# Substitutions in a nanobody against a VapC family toxin

A helix leucine offers a binder both a greasy side chain and a backbone open to hydrogen bonding. It belongs to our target, a VapC family toxin from a type II toxin-antitoxin system of an Acidobacteriota bacterium. All structures and binding effects here are computed estimates, presumably sensible but not measured.

Target: MSKPTSVLDSSAILAVLNAENGATNVEPLLSRSIVSSVNVAEVLTKLVERNISLKNALENFLKLGLKIVEFDVNQAAKVAELRPVTKHLGLSLGDRSCLSLAISENITAVTADKIWSSLNLCKVKVIR

Starting nanobody: QVQLVESGGGSVQAGGSLRLSCAASGYTSSLRVMGWFRQAPGKEREGVAALYTSSGKTYYADSVKGRFTVSLDNAKNTVYLQMNSLKPEDTALYYCAARVFAIRRRFTSEWYNYWGQGTQVTVSA

Folding the sequences together gives this model.
């Protein structure tokens, strides 16, 4: 993969998998996008909650062609550092994992959540 | 999981009609797209028709538009392919397929999680 241009939040990935509004704004980014393994866990969990087998959820997730970035202790520290400046928006661990990766790589965070547009932490693309 | 069983294949003269059925059983509430693929001898498998279960929207390969109709009977969990004005080039093994994601890759066979055994359609000149 050449240099990534985007980090995808769980909501952006789910929009593609479910053909939701905004999916067409994410589709062209997939080949240059990365995702935190925390967000992968969040996506797979939601799919399993919808009674999709883990085998099917994981196999189809991998076909999206995203580069998965493993979550390590250095990323955990960066995620914690984001808590004070994101607390007022109620951003989850997964949201902060996506944002911290986008900040570290100096690339765009892609989300379906409009509340991210009020952040000044990194470039944000809201897909719908 | 999900089991798919096709029926309705057979031999017909050009210009004739056939209706294929695909009964789905098991965990069918998870399905988001049901469709039909076909494979002629020496050819790659190709998408024929797809039906999105939530919206009811249907999509067709260009080679079958206007001749084939896909439909779903929700009460019976059965998808149908009505094939009219059949041509010899429609001769193929027809597969029912289903998947758990609505993703906008209608005829990408890798995205289909469940497959039937296939039913043969033969169209003679």
């Amino acid at each position: 993969m050449s240099k990534p241009t985007s980090v995808l939040d769980s909501s952006a990935i789910l929009a593609v998998l479910n053909a939701e509004n905004g999916a067409t704004n994410v589709e062209p980014l997939l080949s240059r996008s990365i995702v935190s393994s925390v967000n992968v866990a969040e996506v797979l969990t939601k799919l399993v909650e919808r009674n999709i087998s883990l085998k099917n959820a994981l196999e189809n997730f991998l076909k999206l062609g995203l580069k998965i970035v493993e979550f390590d202790v250095n990323q955990a520290a960066k995620v914690a550092e984001l808590r004070p400046v994101t607390k007022h928006l109620g951003l989850s661990l997964g949201d902060r994992s996506c944002l911290s990766l986008a900040i570290s790589e100096n690339i765009t965070a892609v989300t379906a959540d409009k509340i991210w547009s009020s952040l000044n932490l990194c470039k944000v693309k809201v897909i719908r | 999981q999900v089991q798919l069983v096709e029926s309705g294949g057979g031999s017909v003269q050009a210009g004739g009609s056939l209706r294929l059925s695909c009964a789905a059983s098991g965990y069918t509430s998870s399905l988001r797209v049901m469709g039909w693929f076909r494979q002629a001898p020496g050819k790659e498998r190709e998408g024929v028709a797809a039906l999105y279960t939530s919206s009811g929207k249907t999509y067709y390969a260009d080679s079958v538009k206007g001749r084939f109709t896909v439909s779903l009977d929700n009460a019976k969990n059965t998808v149908y392919l009505q094939m009219n004005s059949l041509k010899p080039e429609d001769t193929a093994l027809y597969y029912c397929a289903a998947r758990v994601f609505a993703i906008r890759r209608r005829f990408t066979s890798e995205w289909y999680n469940y497959w039937g055994q296939g039913t043969q359609v033969t169209v003679s000149a």

Numbering runs sequentially along each chain, without an antibody scheme. Each round makes substitutions in the parent sequence, the best nanobody so far, whose CDR1 and CDR3 loops meet the target.

Round 1. Q: Can Ala102Pro in CDR3 be regarded as beneficial for engaging the target? A: No, it is predicted to be inconsequential. Alanine forms a backbone hydrogen bond with target Leu17 and rests against Asn18. Proline, having no backbone NH, loses that bond but adds contact with target Ala19, perhaps in compensation. Binder Val100 also leaves target Ile52. The parent sequence stays.

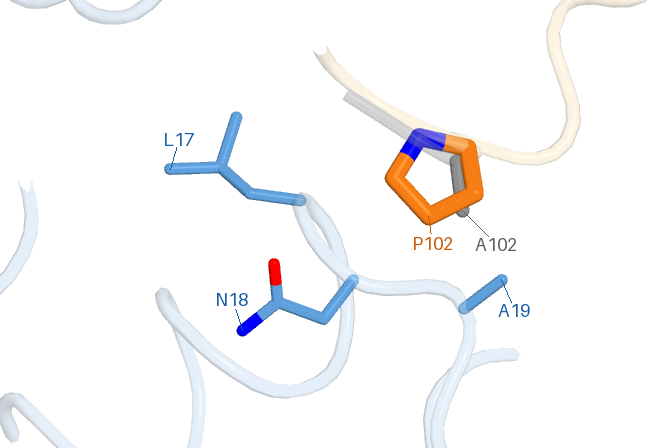
Ala102Pro, old side chain gray and new orange, with target Leu17, Asn18 and Ala19 in blue. These views use one predicted model apiece and draw its polar contacts as dashes; a bond that most other predictions lack is treated as absent in the text.

Round 2. Q: Is the nanobody a worse binder after Phe101Lys in CDR3? A: Yes, it is predicted to bind far worse. Phenylalanine nestles among target Leu17, Leu47, Ile52 and Asn60. The lysine variant cannot be placed reliably, plausibly because a charge suits this largely hydrophobic patch poorly. It is dropped.

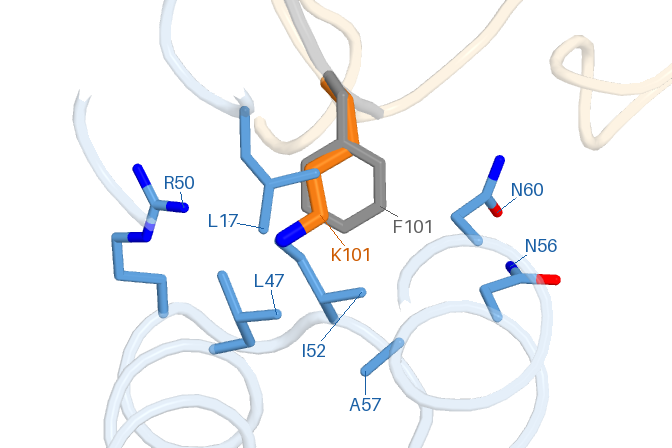
Phe101Lys laid onto the earlier design's pose, with target Leu17, Leu47, Ile52 and Asn60.

Round 3. Q: Gain, loss or no change from Arg32Glu in CDR1? A: Essentially no predicted change. Arginine lies near the like charge of target Arg50, whereas glutamate forms a salt bridge with it. Surrounding water may blunt both interactions. Arginine stays.

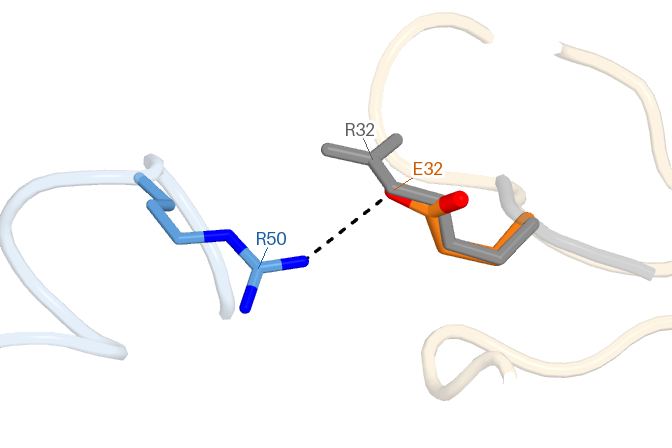
Arg32Glu with target Arg50.

Round 4. Q: Can Tyr27Leu, Phe101Trp, Arg104His and Asn113Tyr together be considered beneficial? A: No, they are predicted to be detrimental. In the parent sequence, Tyr27 and Asn113 hydrogen bond to target Asn51 and Asn60 respectively, while binder Phe101 occupies the hydrophobic patch and Arg104 touches target Thr24. The variant has no dependable pose, and no single substitution can be blamed. None is kept.

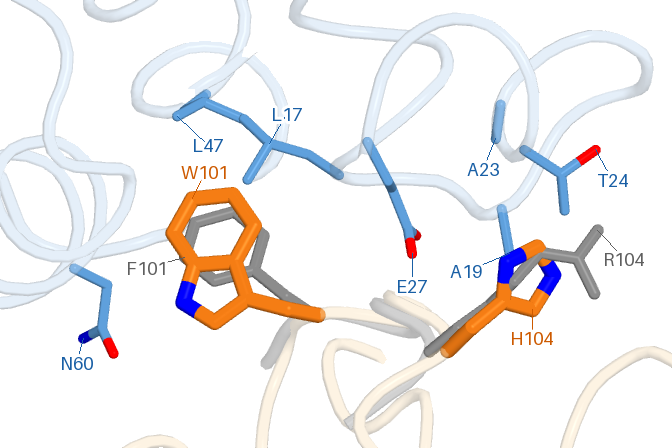
Phe101Trp and Arg104His with target Leu17, Thr24, Glu27, Leu47 and Asn60.

Round 5. Q: Does Arg105Met in CDR3 make a worse binder than the parent sequence? A: Yes, modelled binding is worse. Arginine forms a salt bridge with target Glu27, which neutral methionine cannot supply. The pose becomes uncertain, suggesting that this charge pair helps anchor the loop. Arginine stays.

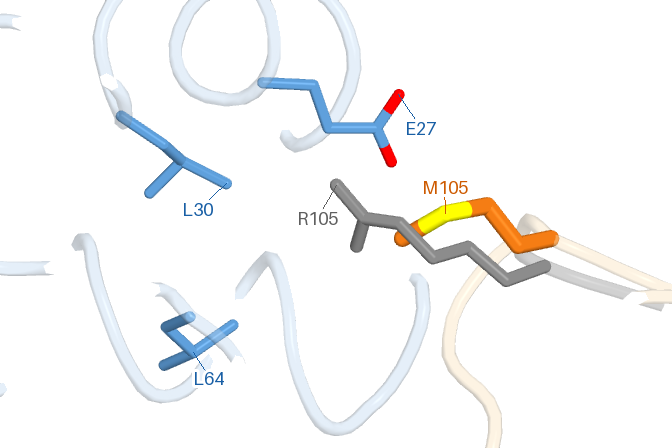
Arg105Met with target Glu27, Leu30 and Leu64.

Round 6. Q: Gain, loss or no change from Arg99Met in CDR3? A: A large predicted gain. Neither residue touches the target consistently, although binder Trp111 gains a backbone hydrogen bond to target Asn60. The effect seems indirect: methionine may help the loop settle into its bound shape. Met99 is carried forward.

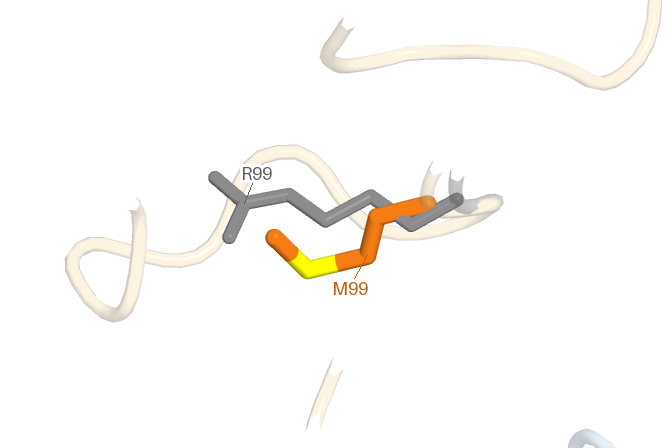
Arg99Met, with no target residue near enough to draw.

Round 7. Q: Are Arg32Asn, Ala102Phe, Ile103Gly and Asn113Ser jointly beneficial? A: No, they are predicted to be highly detrimental, and no trustworthy pose emerges. Glycine removes the side chain lying against target Val16 and Leu17, phenylalanine may crowd target Asn18, and serine may fall short of target Asn60. These effects cannot be separated from the loss of charge near target Arg50. The set is dropped.

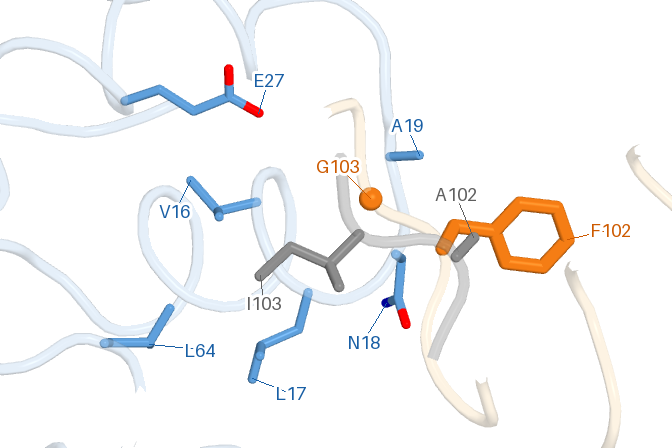
Ala102Phe and Ile103Gly with target Val16, Leu17, Asn18 and Ala19.

Round 8. Q: Is binding worse after Ser30Glu in CDR1? A: No, it is predicted to be far better. Serine makes no lasting contact, while glutamate hydrogen bonds to target Ser53, at both backbone and side chain, and to Asn56. Binder Tyr27 and Arg32 also gain hydrogen bonds to the backbones of target Asn51 and Arg50 respectively. Glutamate's longer reach probably fastens CDR1 to this target loop. Glu30 joins the parent sequence.

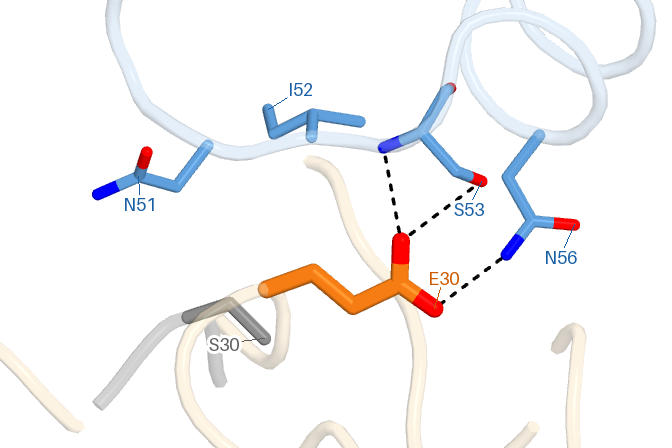
Ser30Glu with target Asn51, Ile52, Ser53 and Asn56.

Round 9. Q: Gain, loss or no change from Glu110Asp in CDR3? A: No appreciable computed change. Both residues hydrogen bond to target Lys63 through their backbone, which likely makes side chain length unimportant. The parent sequence stands.

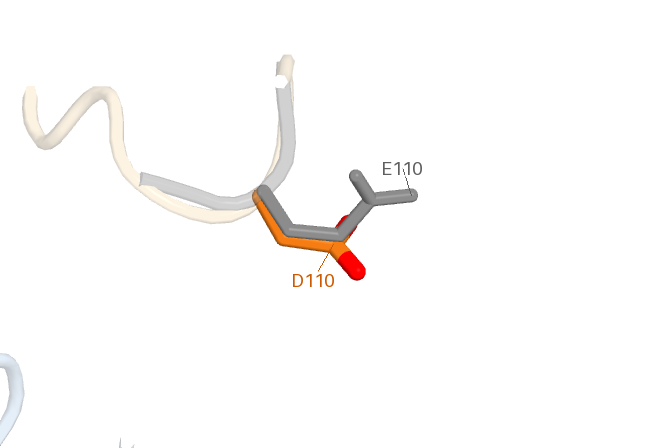
Glu110Asp, with no target residue within drawing range.

Round 10. Q: Can Tyr27Gly, Arg32Lys, Ala102Gly and Arg105Glu be regarded as beneficial? A: No, their predicted effect is strongly detrimental. Binder Gly27 loses target Asn51, and binder Lys32 only grazes target Arg50. Binder Gly102 keeps the backbone bond to target Leu17 but leaves Asn18. Binder Glu105 loses the salt bridge to target Glu27, which pairs with binder Arg104 instead. The losses probably add up across both loops. Nothing is kept.

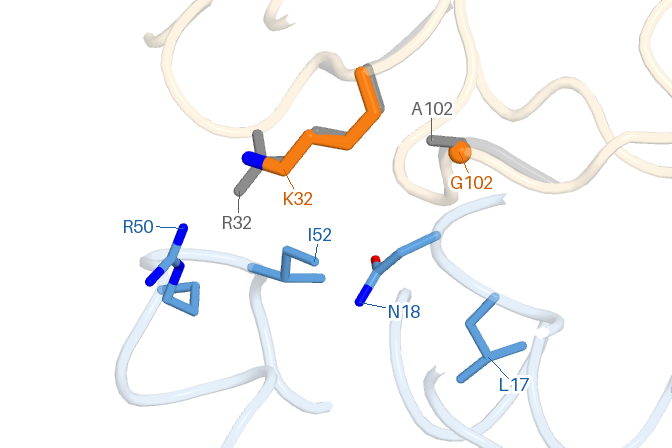
Ala102Gly and Arg32Lys with target Leu17, Asn18, Arg50 and Ile52.

Round 11. Q: Is the nanobody a worse binder after Phe101Val, Arg106Tyr, Thr108Leu and Glu110Ser in CDR3? A: No, it is predicted to bind better. Phenylalanine touches target Leu17, Leu47, Ile52, Ala57, Asn60 and Phe61, whereas valine retains only Asn60. Binder positions 106 and 108 have no stable target contact before or after, and Ser110 preserves the backbone bond to target Lys63. The contacts do not explain the gain, and no substitution earns the credit alone. All four are carried forward.

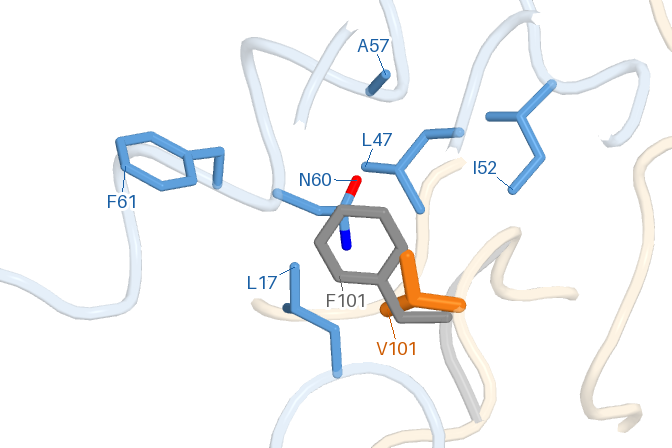
Phe101Val with target Leu17, Leu47, Ile52, Ala57, Asn60 and Phe61.

Round 12. Q: Gain, loss or no change from Ser29Phe, Glu30Ser, Arg32Gln and Val101Phe? A: A large predicted loss. Binder Phe101 returns to the hydrophobic patch, but none of the new CDR1 residues holds the target. Hydrogen bonds from CDR1 to target Arg50, Asn51, Ser53 and Asn56 disappear, and the restored packing apparently cannot compensate. The parent sequence stays.

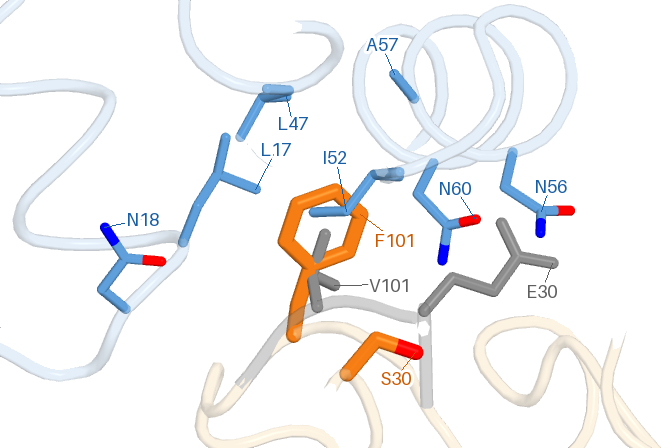
Val101Phe and Glu30Ser with target Leu17, Leu47, Ile52, Asn56 and Asn60.

Round 13. Q: Does Asn113Asp in CDR3 benefit engagement of the target? A: No, it is predicted to be very detrimental. Asparagine leans on target Asn56 and hydrogen bonds to Asn60. Aspartate keeps that bond but brings a negative charge near target Glu59. Binder Glu30 loses a hydrogen bond to target Ser53, as does binder Trp111 to target Asn60. With side chain shape so similar, repulsion is the likely cause. Asparagine stays.

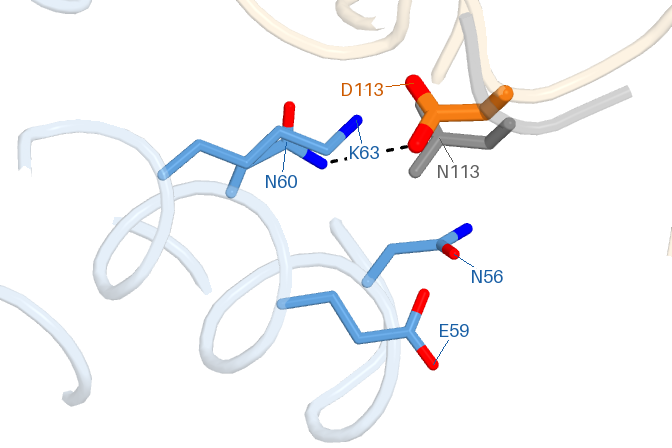
Asn113Asp with target Asn56, Glu59, Asn60 and Lys63.

Round 14. Q: Do Ser29Glu, Glu30Tyr, Val100Ile and Asn113Asp make a worse binder? A: Yes, modelled binding is far worse. Binder Tyr30 trades the hydrogen bonds with target Ser53 and Asn56 for one with Asn51, while binder Tyr27 and Arg32 lose their bonds to the target backbone. Binder Glu29 finds no partner, and Ile100 keeps target Asn56 but loses Ile52. Binder Asp113 is already unfavorable alone, so the others' share is unclear. All are dropped.

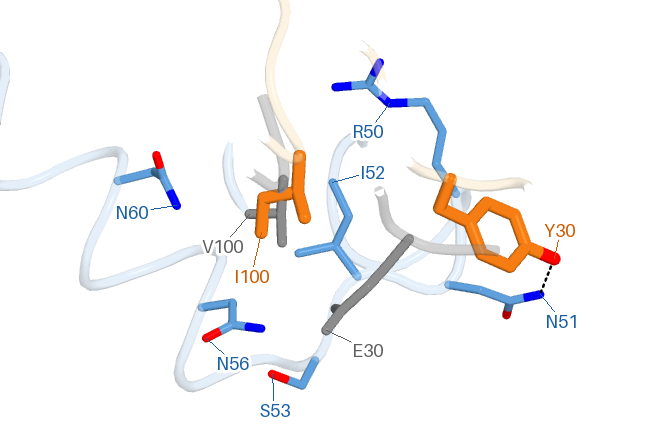
Glu30Tyr and Val100Ile with target Arg50, Asn51, Ile52, Ser53 and Asn56.

Round 15. Q: Gain, loss or no change from Glu30Asn, Val101Met, Ala102Asn and Ile103Leu? A: A large computed loss. Binder Asn30 bonds to the backbone of target Asn51 instead of Ser53 and Asn56, and binder Tyr27 and Arg32 again lose their hydrogen bonds. Binder Leu103 keeps its packing but loses the backbone bond with target Leu17. Methionine reaches target Leu17 and Leu47, and binder Asn102 adds contacts with target Asn18 and Ala19, seemingly too little to offset the losses. The parent sequence stays.

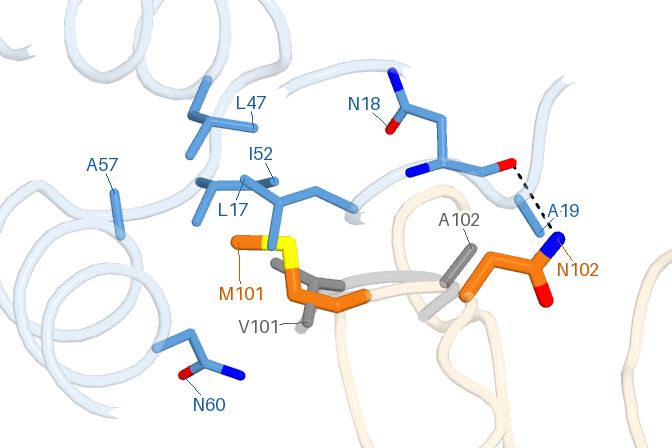
Ala102Asn and Val101Met with target Leu17, Asn18, Ala19, Leu47 and Asn60.

The best design comes from round 11 and is predicted to bind far better than the start, with a confidently modelled interface. It carries Ser30Glu, Arg99Met, Phe101Val, Arg106Tyr, Thr108Leu and Glu110Ser.

Final nanobody: QVQLVESGGGSVQAGGSLRLSCAASGYTSELRVMGWFRQAPGKEREGVAALYTSSGKTYYADSVKGRFTVSLDNAKNTVYLQMNSLKPEDTALYYCAAMVVAIRRYFLSSWYNYWGQGTQVTVSA

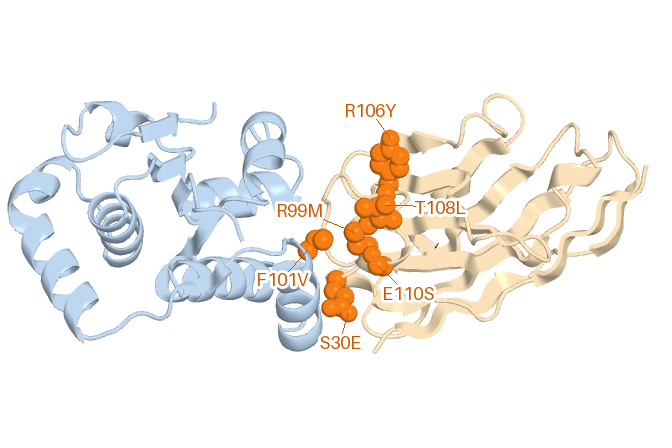
The final complex, target pale blue and binder pale orange, with side chains that differ from the start as orange spheres.

Against this target, the predictions favor a polar grip from CDR1: glutamate at binder position 30 reaching target Ser53 and Asn56, with binder Tyr27 and Arg32 bonding to the nearby target backbone. In CDR3, they favor small Ala102 and hydrophobic Ile103 along target Leu17, a positive residue at 105 facing target Glu27, and neutral asparagine at 113 beside target Asn60. Binder Trp111 and Tyr114 also contact the target but are untested.

Methionine is favored over arginine at binder position 99 despite making no steady contact. Position 101 accommodates hydrophobic phenylalanine or, alongside its accompanying substitutions, valine, while position 110 tolerates several side chains. The predictions argue against lysine in the hydrophobic patch, removing the charge at binder position 105, placing an acid beside target Glu59, and giving up CDR1's hydrogen bonds for extra packing.